Researcher: The target is a bacterial histidine triad nucleotide-binding protein: MCDCIFCKIVKGDIPSPRLYEDENFIVIRDINPLCKVHDLIITKKHIKSVNEIEKEDEKVFASLFTVAKKIAALENMSESGYRVVVNSGKDSGQAVPHFHAHVLGGEDLKGKLQGM

The starting nanobody, with each chain numbered sequentially, is: QVQLVESGGGVVQPGRSLRLSCAASGSISSINFIGWYRQAPGKQRELVASIFVKIDLTNYADSVKGRFTISRDNSKNTMYLQMNSLKPEDTAVYYCYAVRFGGGSYTYENVKIYWGQGTQVTVSS

Co-folded model of the target and the binder:
Amino acid sequence: MCDCIFCKIVKGDIPSPRLYEDENFIVIRDINPLCKVHDLIITKKHIKSVNEIEKEDEKVFASLFTVAKKIAALENMSESGYRVVVNSGKDSGQAVPHFHAHVLGGEDLKGKLQGM
Amino acid sequence: QVQLVESGGGVVQPGRSLRLSCAASGSISSINFIGWYRQAPGKQRELVASIFVKIDLTNYADSVKGRFTISRDNSKNTMYLQMNSLKPEDTAVYYCYAVRFGGGSYTYENVKIYWGQGTQVTVSS
């Protein structure tokens, strides 16, 4: 078991609101949102980044976009649209070394800052 | 530096209601999450209900959806758990909690978690 902040949240050591949970993912809100809806799809398995995905992990990620679709529906963004963003490594702005995908929406994002 | 005090637990018959209160004091600004968890004898703790404070978003465990309602009164720094249609499986010690992330971000490791002392809820005929 790792000690990163997202691992602690996944384990329940830090009690956090979960918008969604299945066998592979939890979904929580970013506590410093960049737009009206800013959710994080977080792997239950500690995988540091895209670069650390192994062949055996591919089944975990098979449903990533299906989860994003479910989250967009829960947030009422299916029709209005949303972005799904995964940052990998320092230059992308990945700040927690545990795979997470951002789901962004709830307002017009065209022309907005792209950093996360 | 944050103190949480639960009240409202007790013994009730199945199908009845209870309302738990959690009064907060101390440095309560910038708390990110508040809520309730419970622990029954011999079981792991279960996150029952929570509020993402900044956006007032509530979430519930599947086991309590439709029966429990979390709310708060900011003028009294108190949150509540309304528990309706109580079942024997709801018997547990109920704890309120609060979570603060330092710097308002998941990237800071300075997370503070505050727990109440617990209040017993027993549902039995």

Modeller: All structures and binding outcomes here are computed predictions, not measurements.

Researcher: True or false: with T107I+V111T, the nanobody is predicted to bind less well than at the start.

Modeller: True, far less well. Binder T107 originally meets target A95, and V111 meets target I5 and I14. A polar threonine may suit those isoleucines poorly, but the candidate has no reliable placement to show it. The start remains the incumbent.

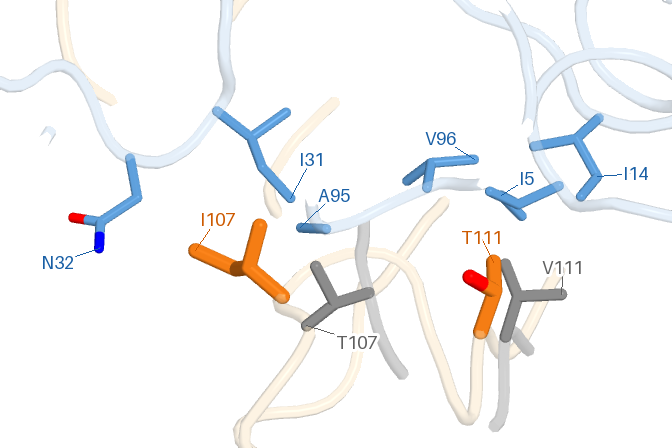
T107I+V111T near target I5, I14 and A95, with old side chains gray, new ones orange and target residues blue. In every panel, a dashed line is a polar contact in that particular model; the text goes by what most predictions agree on, which may be fewer bonds.

Researcher: Up, down or flat: predicted binding after the binder replacements N32D+F52L+L57A+V99L?

Modeller: About flat, so the incumbent stays. Binder D32 only grazes target I31, and the smaller L52 and A57 lose target D30 and L19 respectively. The longer L99 adds target I14, so gains may offset losses.

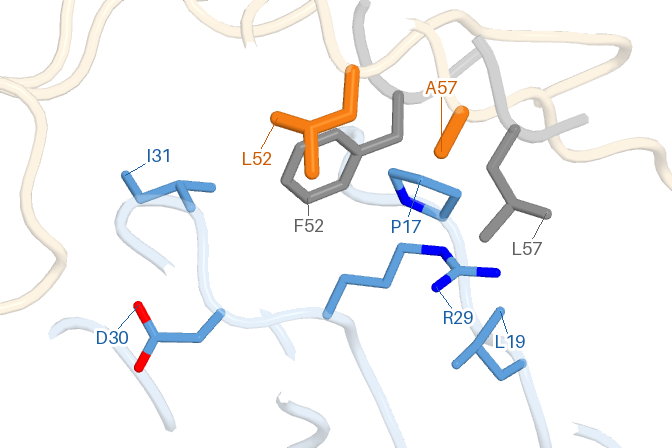
F52L+L57A near target L19, R29, D30 and I31.

Researcher: True or false: S50F+I113Y would cost some predicted binding.

Modeller: True, a great deal. In the incumbent, S50 rests against target P17, and I113 against target I14 and P15. Aromatic rings might crowd these spots, though this candidate has no dependable pose to inspect.

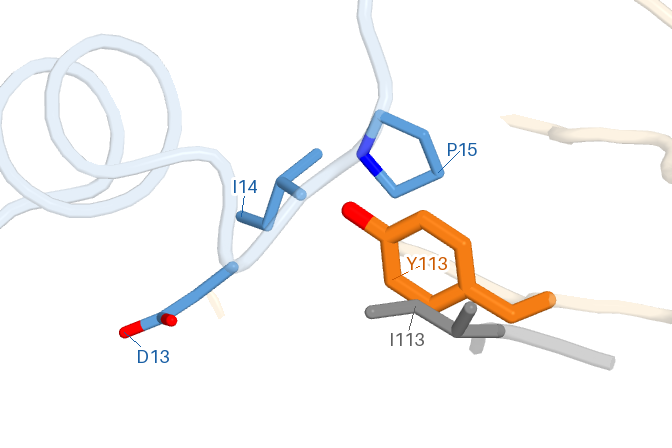
I113Y near target D13, I14 and P15.

Researcher: Would F33Y+F52L+I55L+Y106L count as affinity-maturing?

Modeller: No, predicted affinity erodes sharply. The binder's CDR3 residue Y106 contacts target F6, I9, I28, D30, I31 and L40, and hydrogen-bonds to the target's R29 backbone. Leucine, lacking both ring and hydroxyl, keeps only F6. That is a likely cause, although four replacements arrive together.

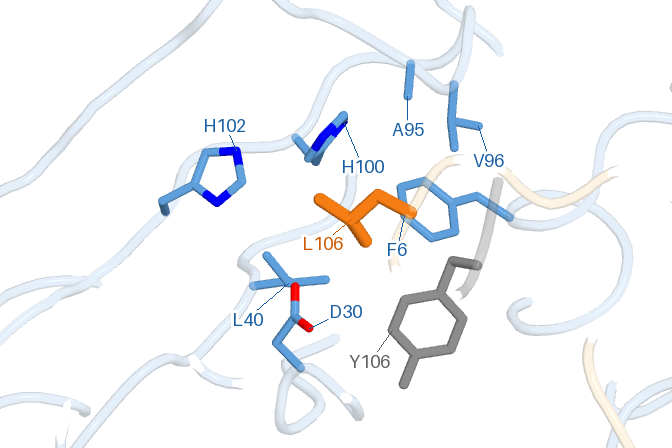
Y106L near target F6, D30 and L40.

Researcher: True or false: with F52L+F101Y, modelled binding falls below the incumbent's.

Modeller: False; it improves, making this the incumbent. In CDR2, L52 keeps only target I31, while Y101 in CDR3 touches target I5 and I31. Binder K54 and the G104 backbone gain hydrogen bonds to target N32, so the benefit may be indirect.

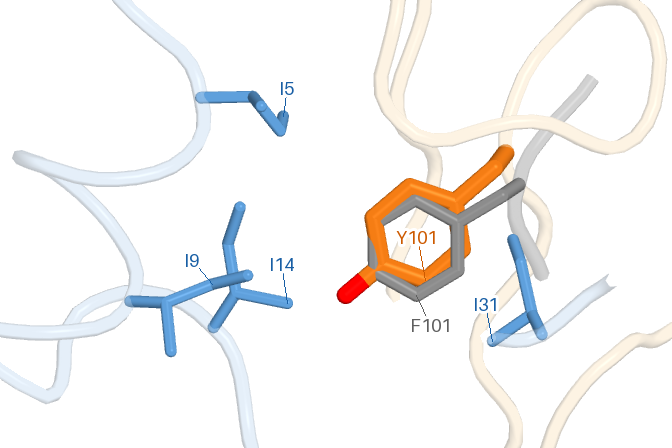
F101Y near target I5, I9, I14 and I31.

Researcher: Does predicted binding go up, down or stay flat with binder I28L+F33Y?

Modeller: Up, and both CDR1 replacements carry forward. Position 28 has no steady contact either way, and Y33 meets target P17 and I31 as phenylalanine does. Binder N32 gains target I31 and Y101 gains target I14, perhaps through subtle loop adjustments.

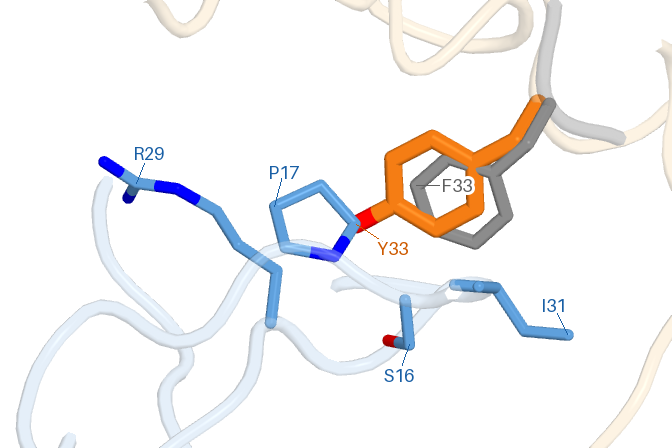
F33Y near target P17 and I31.

Researcher: True or false: N32D+V99G+Y101F+Y106R would cost the binder some affinity.

Modeller: True, the predicted loss is large, and the pose shifts. Binder G99 has no side chain to lay against target P15. R106 gives up the tyrosine's broad packing and hydrogen bond for glancing contacts, suggesting that this largely nonpolar patch accommodates a charge poorly.

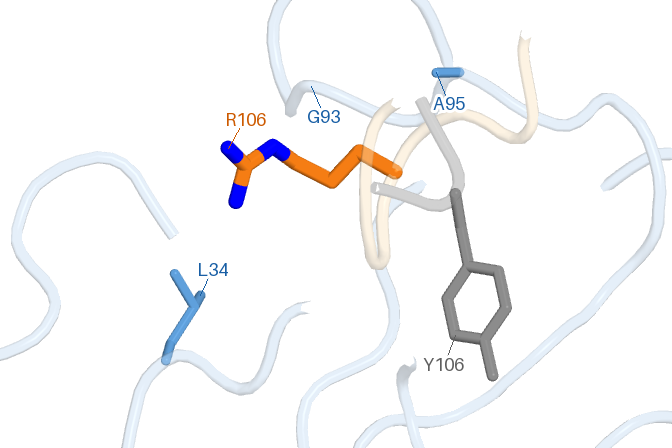
Y106R near target L34, G93 and A95, with the old binder overlaid on the new pose.

Researcher: Would I55Y+L57I+Y108A+E109D mature affinity?

Modeller: Yes, predicted affinity rises, and this becomes the incumbent. In CDR2, Y55 spans target N32 and P33, where isoleucine reaches only P33. Binder I57 keeps target R29, to which N59 gains a hydrogen bond. Positions 108 and 109 hardly engage the target before or after, so CDR2 seems the likelier source, though no replacement is isolated.

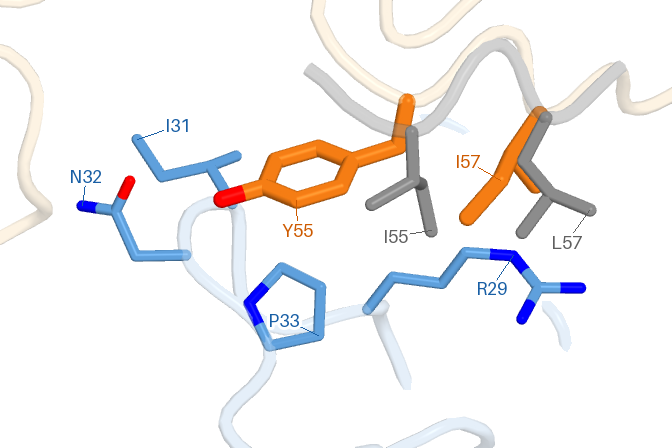
I55Y+L57I near target R29, N32 and P33.

Researcher: True or false: with N59F+Y106D, the candidate no longer matches the incumbent's predicted binding.

Modeller: True, it falls short. Binder F59 spreads over target P17, R18 and L19 but cannot keep the hydrogen bond to R29. D106 abandons all the tyrosine's partners and touches only target P97, plausibly because burying a carboxylate among hydrophobic residues is costly.

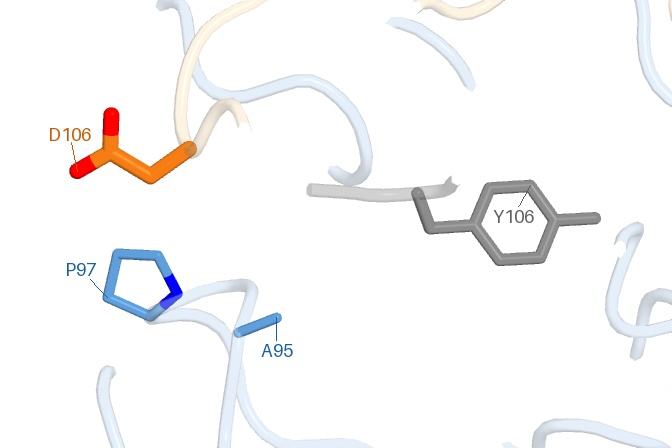
Y106D near target A95 and P97, with the old binder overlaid on the new pose.

Researcher: Up, down or flat after S50V+Y101T?

Modeller: Predicted binding is far down. Binder V50 still meets target P17 and T101 still meets target I31, so their contacts do not explain it. Elsewhere, Y55 loses target N32 and V99 loses target P15, though other contacts form.

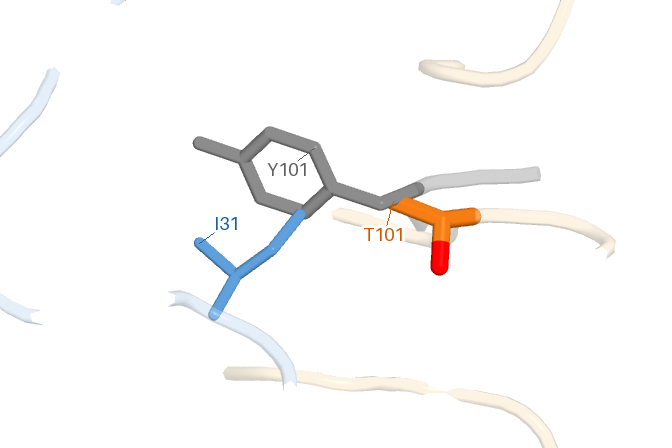
Y101T near target I31, with the old binder overlaid on the new pose.

Researcher: True or false: V111N+I113R would sacrifice some binding.

Modeller: True, a heavy loss is predicted. The incumbent's V111 and I113 both cover target I14, with I113 also on target P15. An amide and a charged group probably suit that nonpolar surface badly, but the candidate's placement is too uncertain to assign contacts.

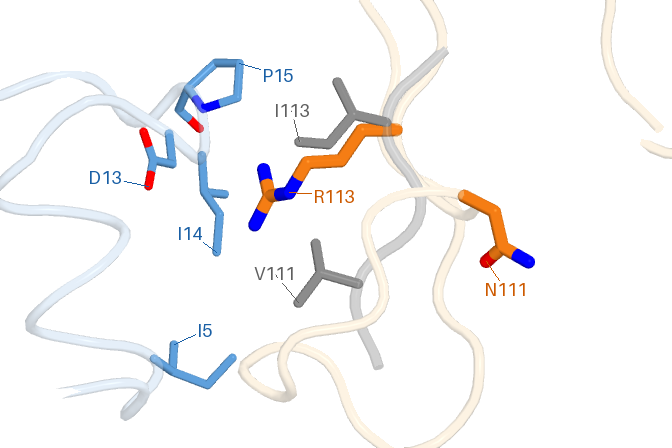
V111N+I113R near target I14 and P15, with the candidate overlaid on the earlier pose.

Researcher: Is S50G+Y55A an affinity-maturing change?

Modeller: No, expected affinity declines. Binder G50 only brushes target P17, and A55 loses the ring's contacts with target N32 and P33. Trimming these side chains seems to remove more than the new contacts elsewhere restore.

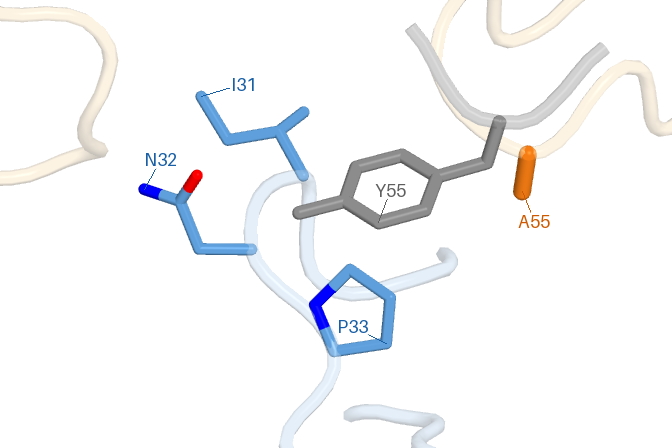
Y55A near target I31, N32 and P33.

Researcher: True or false: Y55V+Y101W leaves predicted binding weaker than the incumbent's.

Modeller: True, much weaker. Binder V55 keeps target P33 but loses N32, while the bulkier W101 adds target I5. The hydrogen bonds from binder N59 to target R29 and from G104 to target N32 disappear, which may outweigh the added packing.

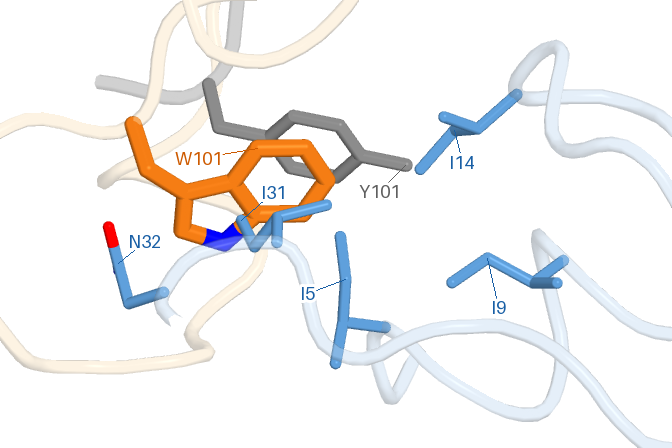
Y101W near target I5, I31 and N32.

Researcher: Which way does predicted binding move with Y55W+I113A, if at all?

Modeller: Steeply down. Binder W55 keeps target P33 and trades N32 for C35 and K36. A113 seems too short to cover target I14 and P15 as isoleucine does, and the same two hydrogen bonds vanish. Either replacement could be responsible.

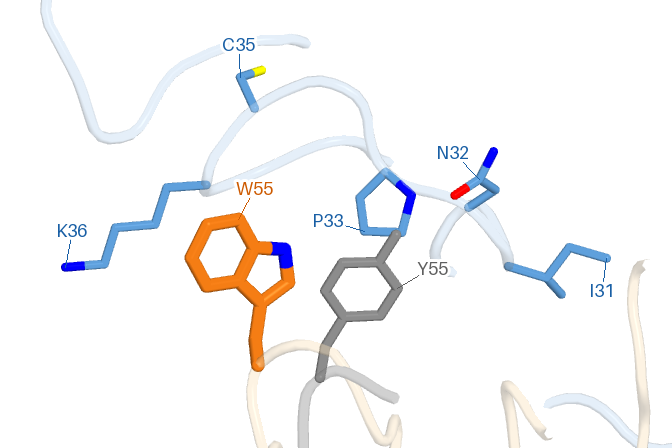
Y55W near target N32, P33, C35 and K36.

Researcher: True or false: Y33F+Y97M would give up some binding.

Modeller: True, the modelled loss is large. Without its hydroxyl, binder residue 33 keeps target P17 but exchanges I31 for P15. M97 still meets target P15. Binder L47 and S50 both lose target P17, suggesting a poorer fit along that loop.

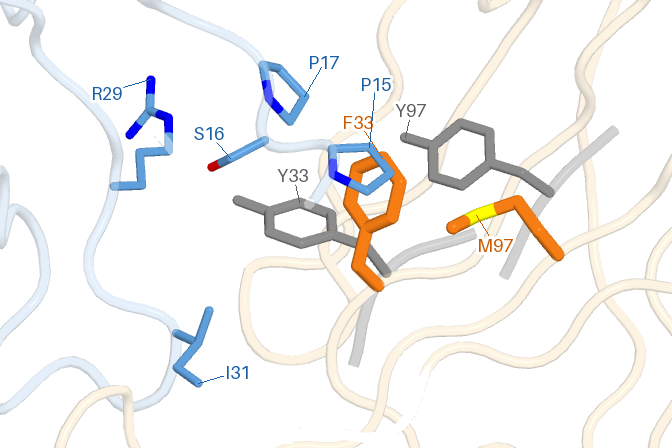
Y33F+Y97M near target P15, S16, P17 and I31.

Researcher: Which design comes out best overall?

Modeller: The one carrying I28L+F33Y+F52L+I55Y+L57I+F101Y+Y108A+E109D. It is predicted to bind far better than the start, with a confidently modelled interface.

Its sequence is: QVQLVESGGGVVQPGRSLRLSCAASGSLSSINYIGWYRQAPGKQRELVASILVKYDITNYADSVKGRFTISRDNSKNTMYLQMNSLKPEDTAVYYCYAVRYGGGSYTADNVKIYWGQGTQVTVSS

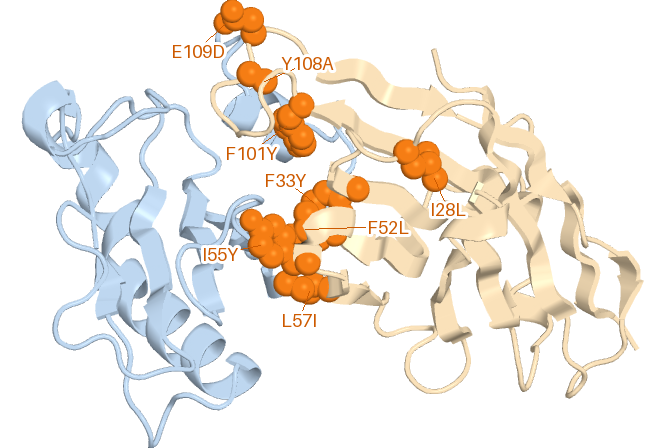
The final complex, with the target pale blue, the binder pale orange and side chains that differ from the start as orange spheres.

Researcher: What does this target want from a binder?

Modeller: The predictions favor tyrosine at binder position 106, covering the hydrophobic patch around target F6, I9, I28 and L40 while hydrogen-bonding to the R29 backbone. They also favor nonpolar cover for target I14 and P15, supplied by the binder's aliphatic V99, V111 and I113 and aromatic Y37, Y97 and W115.

Binder tyrosines are favored at 33 and 101 against target I31, and at 55 against target N32 and P33. The small S50 sits by target P17, while binder N59 and the G104 backbone hydrogen-bond to target R29 and N32 respectively.

The predictions argue against leucine or a charge at 106, polar residues at 111, a small, aromatic or charged residue at 113, and swapping the tyrosines at 55 or 101 for tryptophan or something small. Every candidate combines replacements, so each of these preferences remains an inference.